Antibody Fv variants against a bacterial YcfA family protein

The target was a bacterial YcfA family protein: MSKRDKLWQKANSSPQNLTFNEFETLLEQSGWKFSRQKGSHRLWYSPNGQPLPIQPRKDGKAKPYQVQQFIKYQQEEE

The starting antibody Fv was: VH: QVQLQESGPGLVKPSQTLSLTCSFSGFSLSTPNTGVGWIRQPSGKGLEWLAHIWDNDKKKYNPSLKSRLTISKDTSKNQVSLKITSVTAADTAVYFCAHLSDDIDAMVYWGQGTLVTVSS VL: DIQMTQSTSSLSASVGDRVTITCRASQSIFFGVNWYQQKPGKAVKLLIYYTDILQSGVPSRFSGSGSGTDYTLTISSLQQEDFATYFCQQVFDSPPTFGQGTKLEIK

Computed backbone of the complex, before any changes:
């Protein structure tokens, strides 16, 4: 199983436990492109050009609603 | 049930320090990713964010006011305090405190507000 | 600072109407918009966060949409209890800033 596939499973089953670094790795390995950072926000674009601004929680984990938005875009763009 | 209540002096003279206290229940600042923020609303005007403090004591202030603002917490009393120095009539407003969630980037629960009037 | 503009300060509608309230940002804010309801003498209530995610306990007649600089709150079938002032808030960049509010009056 690829690193992307393992992270995808974690994002779907336990989004609250995904670290922010793991979330950005998943984005990159899913073909998303990092655009820029403004303050704590990091702006990513899907392969189809959909923007997703993300930022870590204070504990360094990803925010579950942002992970869920990524999953939604991936399923729609599949 | 999450509840927040603001308390303040009601009336403050110009040049004095305005002190506000937010007392809350139904959550604790010992809980990760939780904070309290202060927002004010001058009569007939919009809302202005002032400051917030997180469970890990991280603080942020509105840059337009930051030299006059001090926020602090007392986790054991479930209280957050805001001080505004050198007040003028422009500081007359209803002051709200609110529960913040780092999980959704929103001011989830608010108090009812307390009016502070700055007048001679 | 990012300015949020609610160009309509007051709006009148009847029970059962579909009502749309708009909010415009001075720059792109990438879905970082929350909506709040304020009634006199009551605590402000979060309705929607991140443009279109409905807060728990909020009736499904409320919805949000938008992108870029233009965002809307929609009430699909207005009820008597929806008489209130509605504020948008951007949370994309610090400081978080609010629109001036739109007062919804029910006839």
């Amino acid at each position: 199983m690829s690193k992307r596939d393992k992270l995808w499973q974690k994002a779907n089953s336990s989004p609250q436990n995904l670290t922010f670094n793991e979330f950005e790795t998943l984005l990159e390995q899913s073909g998303w492109k990092f655009s820029r950072q403004k303050g704590s926000h990091r702006l990513w674009y899907s392969p189809n050009g959909q923007p997703l601004p993300i930022q870590p929680r204070k504990d360094g984990k990803a925010k579950p609603y942002q992970v869920q938005q990524f999953i939604k875009y991936q399923q729609e763009e599949e | 049930q999450v509840q927040l209540q603001e308390s303040g002096p009601g009336l403050v003279k110009p040049s004095q320090t305005l002190s506000l206290t937010c007392s809350f229940s139904g959550f604790s600042l010992s809980t990760p990713n939780t904070g309290v923020g202060w927002i004010r609303q001058p009569s007939g005007k919009g809302l202005e964010w002032l400051a917030h403090i997180w469970d890990n004591d991280k603080k942020k202030y509105n840059p337009s006011l930051k030299s006059r603002l001090t926020i602090s917490k007392d986790t054991s009393k479930n209280q957050v305090s805001l001080k505004i120095t050198s007040v003028t009539a422009a500081d007359t407003a209803v002051y709200f405190c609110a529960h913040l969630s780092d999980d959704i980037d929103a001011m989830v629960y608010w108090g009812q507000g307390t009016l502070v009037t700055v007048s001679s | 600072d990012i300015q949020m503009t609610q160009s309509t300060s007051s709006l009148s509608a009847s029970v059962g109407d579909r009502v749309t309230i708009t909010c415009r940002a001075s720059q792109s804010i990438f879905f970082g918009v929350n909506w709040y309801q304020q009634k006199p003498g009551k605590a402000v209530k979060l309705l929607i966060y991140y443009t279109d995610i409905l807060q728990s306990g909020v009736p499904s007649r409320f919805s949000g949409s938008g992108s870029g600089t233009d965002y809307t709150l929609t009430i699909s079938s207005l009820q008597q209890e929806d008489f209130a002032t509605y504020f948008c808030q951007q949370v994309f960049d610090s400081p978080p800033t609010f629109g001036q509010g739109t007062k919804l009056e029910i006839k």

Residues are numbered sequentially along each chain, without an antibody numbering scheme. Every structure here was computed, and every outcome came from comparing those predictions, with nothing measured.

The site had two parts. The heavy chain met a basic target loop carrying Arg57, Lys58, Asp59 and Lys63, largely through aspartates in CDR-H3. The light chain laid aromatic rings against the target's strands, at His41, Leu43, Pro51 and Pro53, and against its helical residues Tyr65 and Gln69.

The first mutant combined heavy-chain Asn33→Asp/light-chain Phe31→Glu. Asn33, in CDR-H1, had rested on target Arg57 and hydrogen-bonded to Asp59, while Phe31, in CDR-L1, lay on target Pro51. The calculation disfavored the pair. No reliable pose emerged, but a carboxylate beside target Asp59 might have been repelled, and glutamate was probably a poor partner for a proline ring.

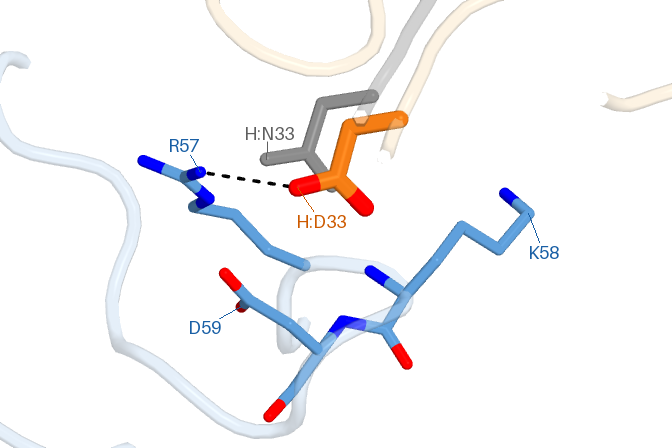
Heavy-chain Asn33→Asp near target Arg57, Lys58 and Asp59, with the old side chain gray, the new one orange and target residues blue. The close-ups each come from a single predicted structure, whose polar contacts are dashed; a bond that most other predictions lack is treated as absent in the text.

Heavy-chain Asn33→Trp changed the same asparagine alone. This mutant was expected to be a weaker binder than the parent sequence. Its placement was uncertain, though a bulky indole plausibly could not reproduce the small amide's hydrogen bond to target Asp59.

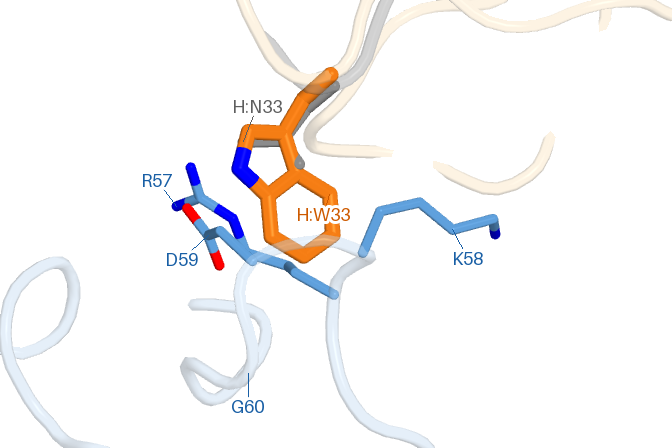
Heavy-chain Asn33→Trp, laid onto the earlier pose, with target Arg57, Lys58, Asp59 and Gly60.

Heavy-chain Asp103→Leu replaced a CDR-H3 residue that formed a salt bridge with target Arg57. The calculation strongly favored it, and it became the parent sequence. Leucine packed against Arg57, light-chain Tyr49 reached target Tyr65, and target Lys38 exchanged a salt bridge with light-chain Asp93 for contact with light-chain Phe92. Arginine has a long, partly nonpolar side chain, and covering it may have been worth more than a charge pair that cost desolvation.

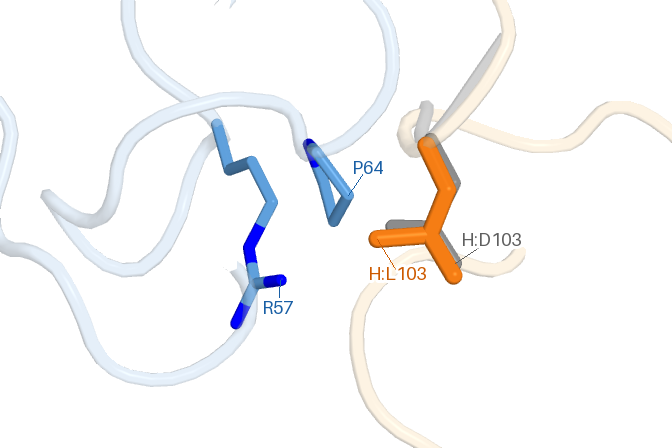
Heavy-chain Asp103→Leu with target Arg57 and Pro64.

Next came heavy-chain Asp102→Leu/light-chain Phe31→Leu. Asp102 had lain against target Arg57 and held Lys58 and Lys63 through salt bridges and hydrogen bonds involving backbone atoms; Phe31 still touched target Pro51. A much weaker binder was predicted. The complex could not be modelled with confidence. Losing the aspartate's polar network seemed the likelier cause, although the two mutations were not separated.

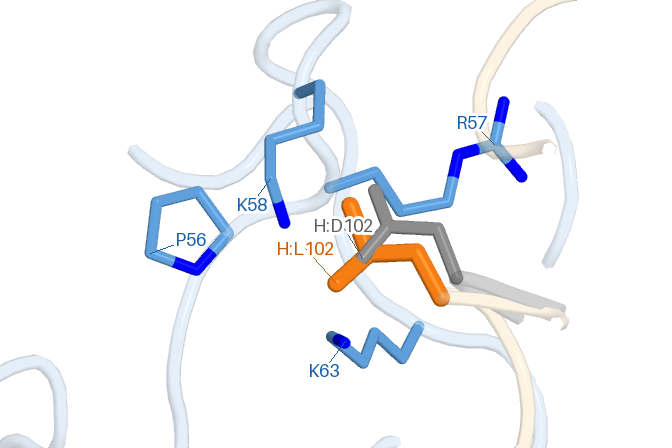
Heavy-chain Asp102→Leu, superimposed on the earlier pose, with target Pro56, Arg57, Lys58 and Lys63.

Heavy-chain Trp54→Leu/Leu103→Tyr altered the CDR-H2 ring on target Lys58 and the leucine on target Arg57. This combination was strongly disfavored. Both replacements kept those partners, and the tyrosine also reached target Pro64, so the contacts offered no clear explanation. Perhaps leucine covered the lysine less well than an indole, or tyrosine was too large for its place.

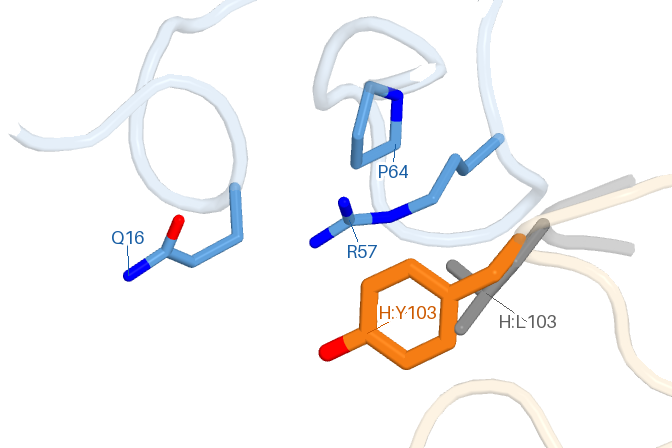
Heavy-chain Leu103→Tyr with target Gln16, Arg57 and Pro64.

In CDR-L2, light-chain Tyr50→Val/Asp52→Asn replaced a ring spanning target Tyr65 and Gln69 and an aspartate that grazed target Gln69 and Lys72. The mutant was expected to bind more weakly. Valine retained only Tyr65, asparagine had no stable partner, and light-chain Tyr49, Ile53 and Phe92 lost some packing. Valine was probably too short to span the helix surface.

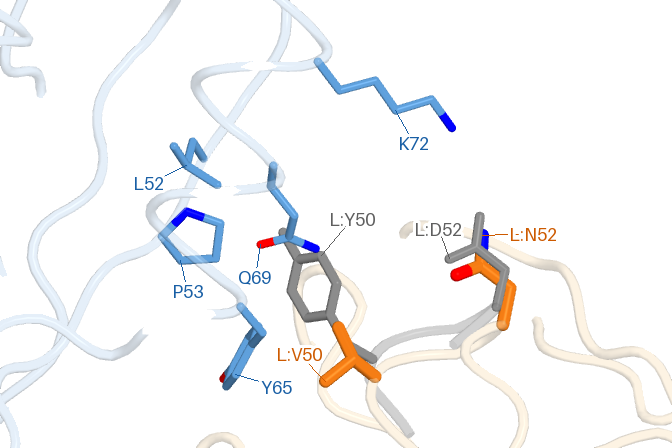
Light-chain Tyr50→Val/Asp52→Asn with target Leu52, Pro53, Tyr65, Gln69 and Lys72.

Heavy-chain Asn33→Tyr/Asp102→Thr changed both the hydrogen-bond partner of target Asp59 and the salt-bridge partner of target Lys58 and Lys63. The calculation came out heavily against it and gave no dependable pose. Presumably neither replacement could supply the original polar interactions with the loop.

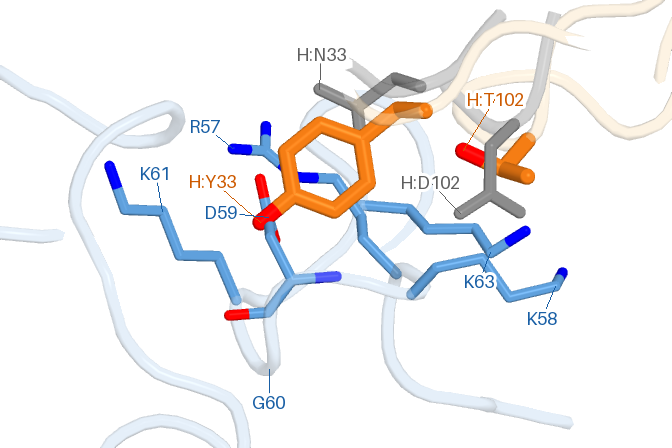
Heavy-chain Asn33→Tyr/Asp102→Thr, laid onto the earlier pose, with target Arg57, Lys58, Asp59 and Lys63.

Light-chain Thr51→Gly removed a CDR-L2 side chain with no persistent target contact. Predicted binding was much weaker. Glycine likewise found no partner, and light-chain Phe31 came away from target Pro51. The effect was probably indirect, with glycine loosening the loop that presented light-chain Tyr50.

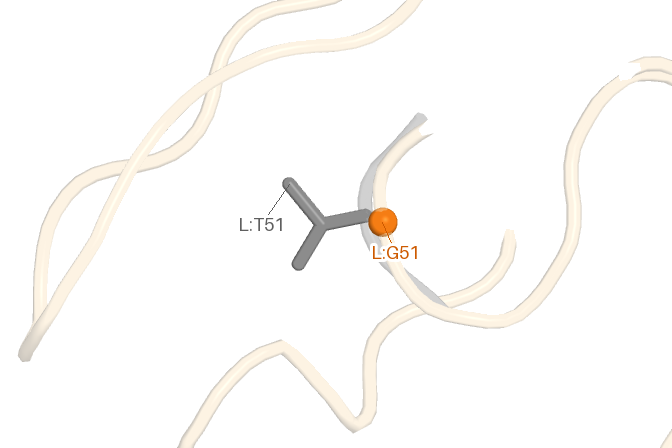
Light-chain Thr51→Gly, with no target residue near enough to draw.

Heavy-chain Asp55→Tyr/light-chain Phe31→Arg exchanged an unengaged CDR-H2 aspartate and the ring on target Pro51. The calculation favored this mutant, and both mutations entered the parent sequence. The tyrosine packed against target Lys58, while the arginine brushed target Gln69 and Tyr73. Heavy-chain Asp105 gained packing on target Tyr65 as light-chain Tyr49 and Ile53 lost it, and light-chain Phe92 left target Lys38. Extra cover for the lysine may have helped, but neither mutation was tested alone.

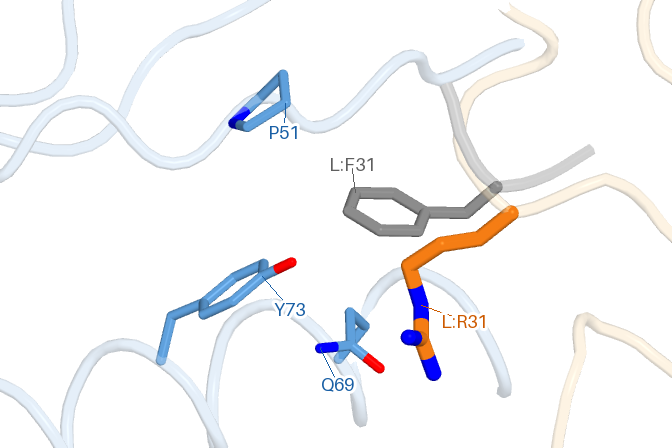
Light-chain Phe31→Arg with target Pro51, Gln69 and Tyr73.

Heavy-chain Lys58→Asp/light-chain Val91→Ala involved two glancing contacts: the CDR-H2 lysine with the target's own Lys58, and the CDR-L3 valine with target His41. Expected to be a stronger binder, it became the parent sequence. The aspartate packed against target Lys58 and formed a salt bridge with it, while heavy-chain Asp102 lost its bridge to that lysine. Alanine made no lasting contact, light-chain Arg31 gained a hydrogen bond to target Gln69, and light-chain Phe30 left target Leu43. Turning like charges into opposite ones was a plausible benefit, though the alanine may have contributed.

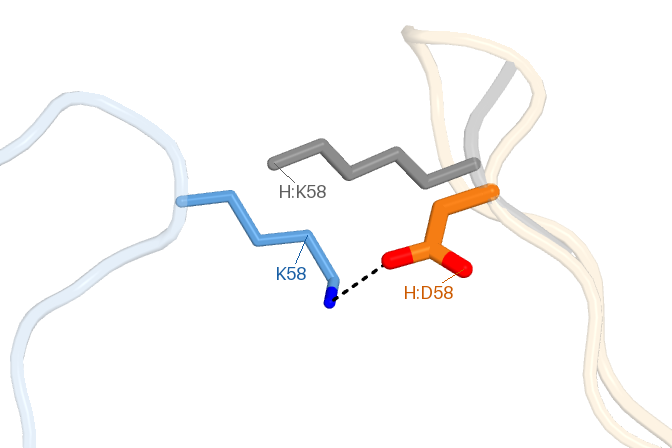
Heavy-chain Lys58→Asp with target Lys58.

Light-chain Asp52→Ser/Pro95→Ala replaced an aspartate just within reach of target Lys72 and a CDR-L3 proline without a steady partner. The pair was strongly disfavored. Neither new residue engaged the target, but CDR-L1 contacts shifted: Phe30 traded target Pro51 for Arg36 and Leu43, and Arg31 lost its hydrogen bond to target Gln69 and met His41. Heavy-chain Asp58 also lost packing. Reduced loop rigidity or charge attraction might have let the light chain settle differently.

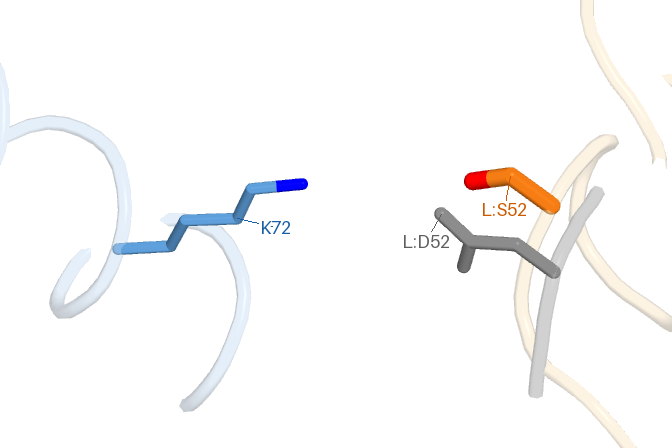
Light-chain Asp52→Ser with target Lys72.

Heavy-chain Asn33→Tyr/Asp58→Tyr put rings in place of the residues bonded to target Asp59 and Lys58, respectively. The result was expected to be a far weaker binder. Tyr33 only skimmed target Arg57, and Tyr58 lay on target Lys58, whose salt bridge reverted to heavy-chain Asp102. Light-chain Arg31 lost target Gln69. Aromatic bulk apparently did not make up for the polar pairings.

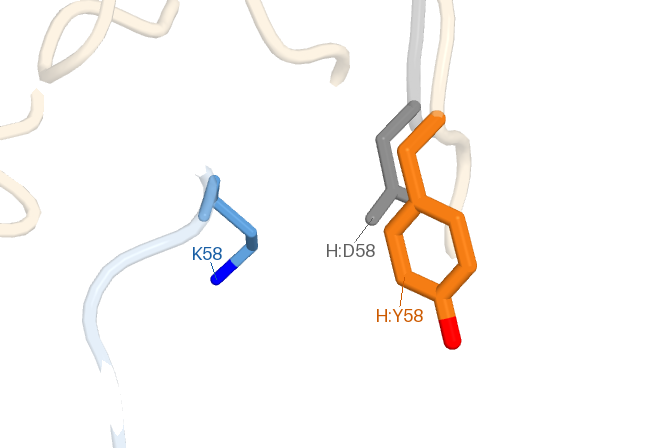
Heavy-chain Asp58→Tyr with target Lys58.

Heavy-chain Asp105→Val changed the CDR-H3 residue that formed a salt bridge with target Lys63 and a hydrogen bond with Tyr65. The calculation strongly disfavored it. Valine packed against both but made neither bond, and the backbone hydrogen bond between heavy-chain Asp102 and target Lys63 also disappeared. As a single mutation, this suggested that the carboxylate itself mattered, beyond filling the space.

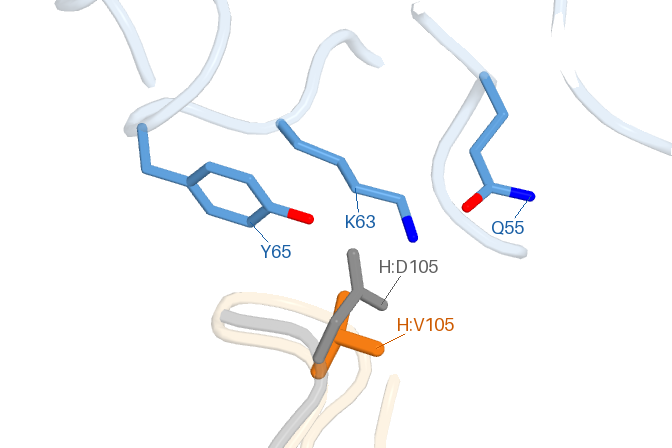
Heavy-chain Asp105→Val with target Gln55, Lys63 and Tyr65.

Heavy-chain Tyr55→Phe/light-chain Tyr50→Arg altered one tyrosine on target Lys58 and another across target Tyr65 and Gln69. Predicted binding fell sharply. Phenylalanine preserved the lysine contact, whereas arginine held only Tyr65, and light-chain Arg31 also lost Gln69. That pattern pointed toward the light-chain mutation, without excluding a role for the missing heavy-chain hydroxyl.

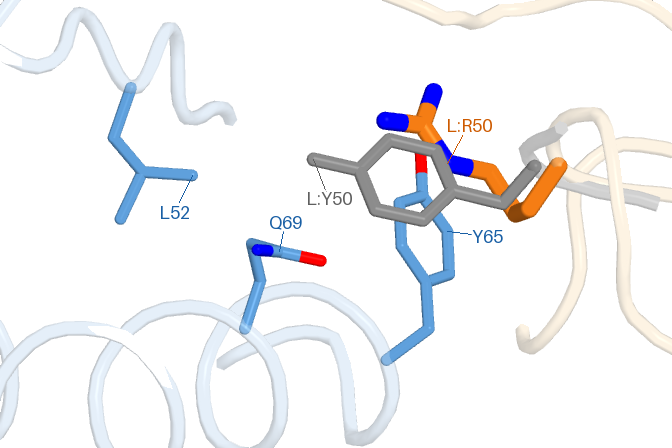
Light-chain Tyr50→Arg with target Leu52, Tyr65 and Gln69.

Light-chain Tyr50→Thr changed only the ring across target Tyr65 and Gln69. This mutant was strongly disfavored. Threonine touched Tyr65 but missed Gln69, and light-chain Arg31 again lost its hold on that glutamine. Valine, arginine and threonine had all failed to bridge the two target residues, suggesting a need for the broad aromatic ring.

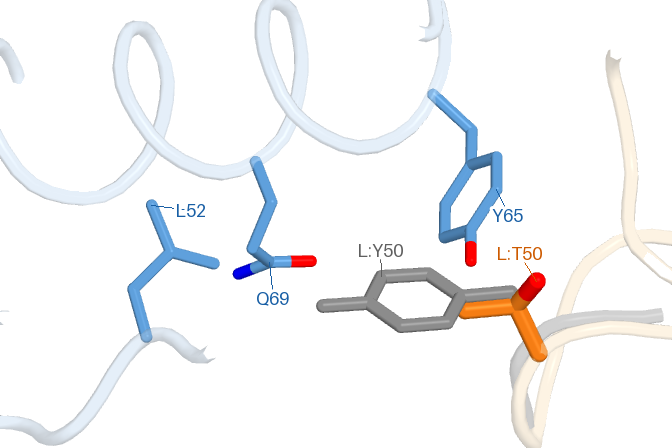
Light-chain Tyr50→Thr with target Leu52, Tyr65 and Gln69.

The best design carried heavy-chain Asp55→Tyr/Lys58→Asp/Asp103→Leu and light-chain Phe31→Arg/Val91→Ala. Its interface was confidently modelled, and it was expected to be a much stronger binder than the start.

Its sequence was: VH: QVQLQESGPGLVKPSQTLSLTCSFSGFSLSTPNTGVGWIRQPSGKGLEWLAHIWYNDDKKYNPSLKSRLTISKDTSKNQVSLKITSVTAADTAVYFCAHLSDLIDAMVYWGQGTLVTVSS VL: DIQMTQSTSSLSASVGDRVTITCRASQSIFRGVNWYQQKPGKAVKLLIYYTDILQSGVPSRFSGSGSGTDYTLTISSLQQEDFATYFCQQAFDSPPTFGQGTKLEIK

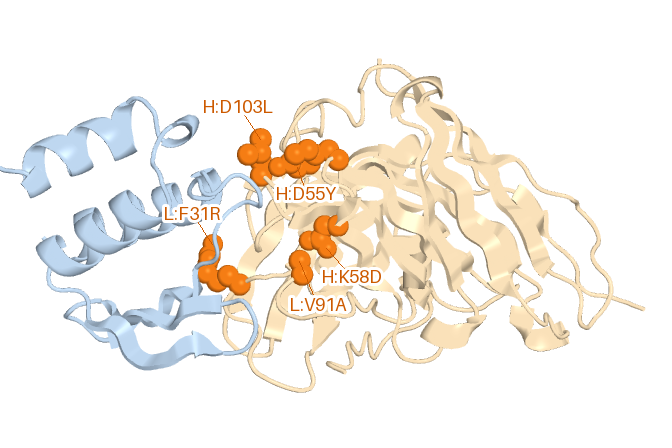
The whole final complex, with the target pale blue, the binder pale orange and side chains that differ from the start as orange spheres.

Against the target's basic loop, the predictions favored a mixture of charge pairing and packing. Heavy-chain Asp102 and Asp105 supplied carboxylates for target Lys63, heavy-chain Trp54, Tyr55 and Asp58 met target Lys58 with rings and an acid, and the small amide of heavy-chain Asn33 served target Asp59. Target Arg57 was better matched by leucine than by aspartate at heavy-chain 103. On the other half of the site, the favored design kept light-chain Phe30 and Phe92 over target Pro51, Pro53 and His41, light-chain Tyr50 across target Tyr65 and Gln69, and light-chain Arg31 hydrogen-bonded to that glutamine.

Single mutations argued against tryptophan at heavy-chain 33, valine at heavy-chain 105, threonine at light-chain 50 and glycine at light-chain 51. Paired mutations argued, less directly, against removing the acids at heavy-chain 58 and 102, shrinking heavy-chain Trp54 while enlarging Leu103, or disturbing light-chain Asp52 and Pro95, even though those two made little or no contact with the target.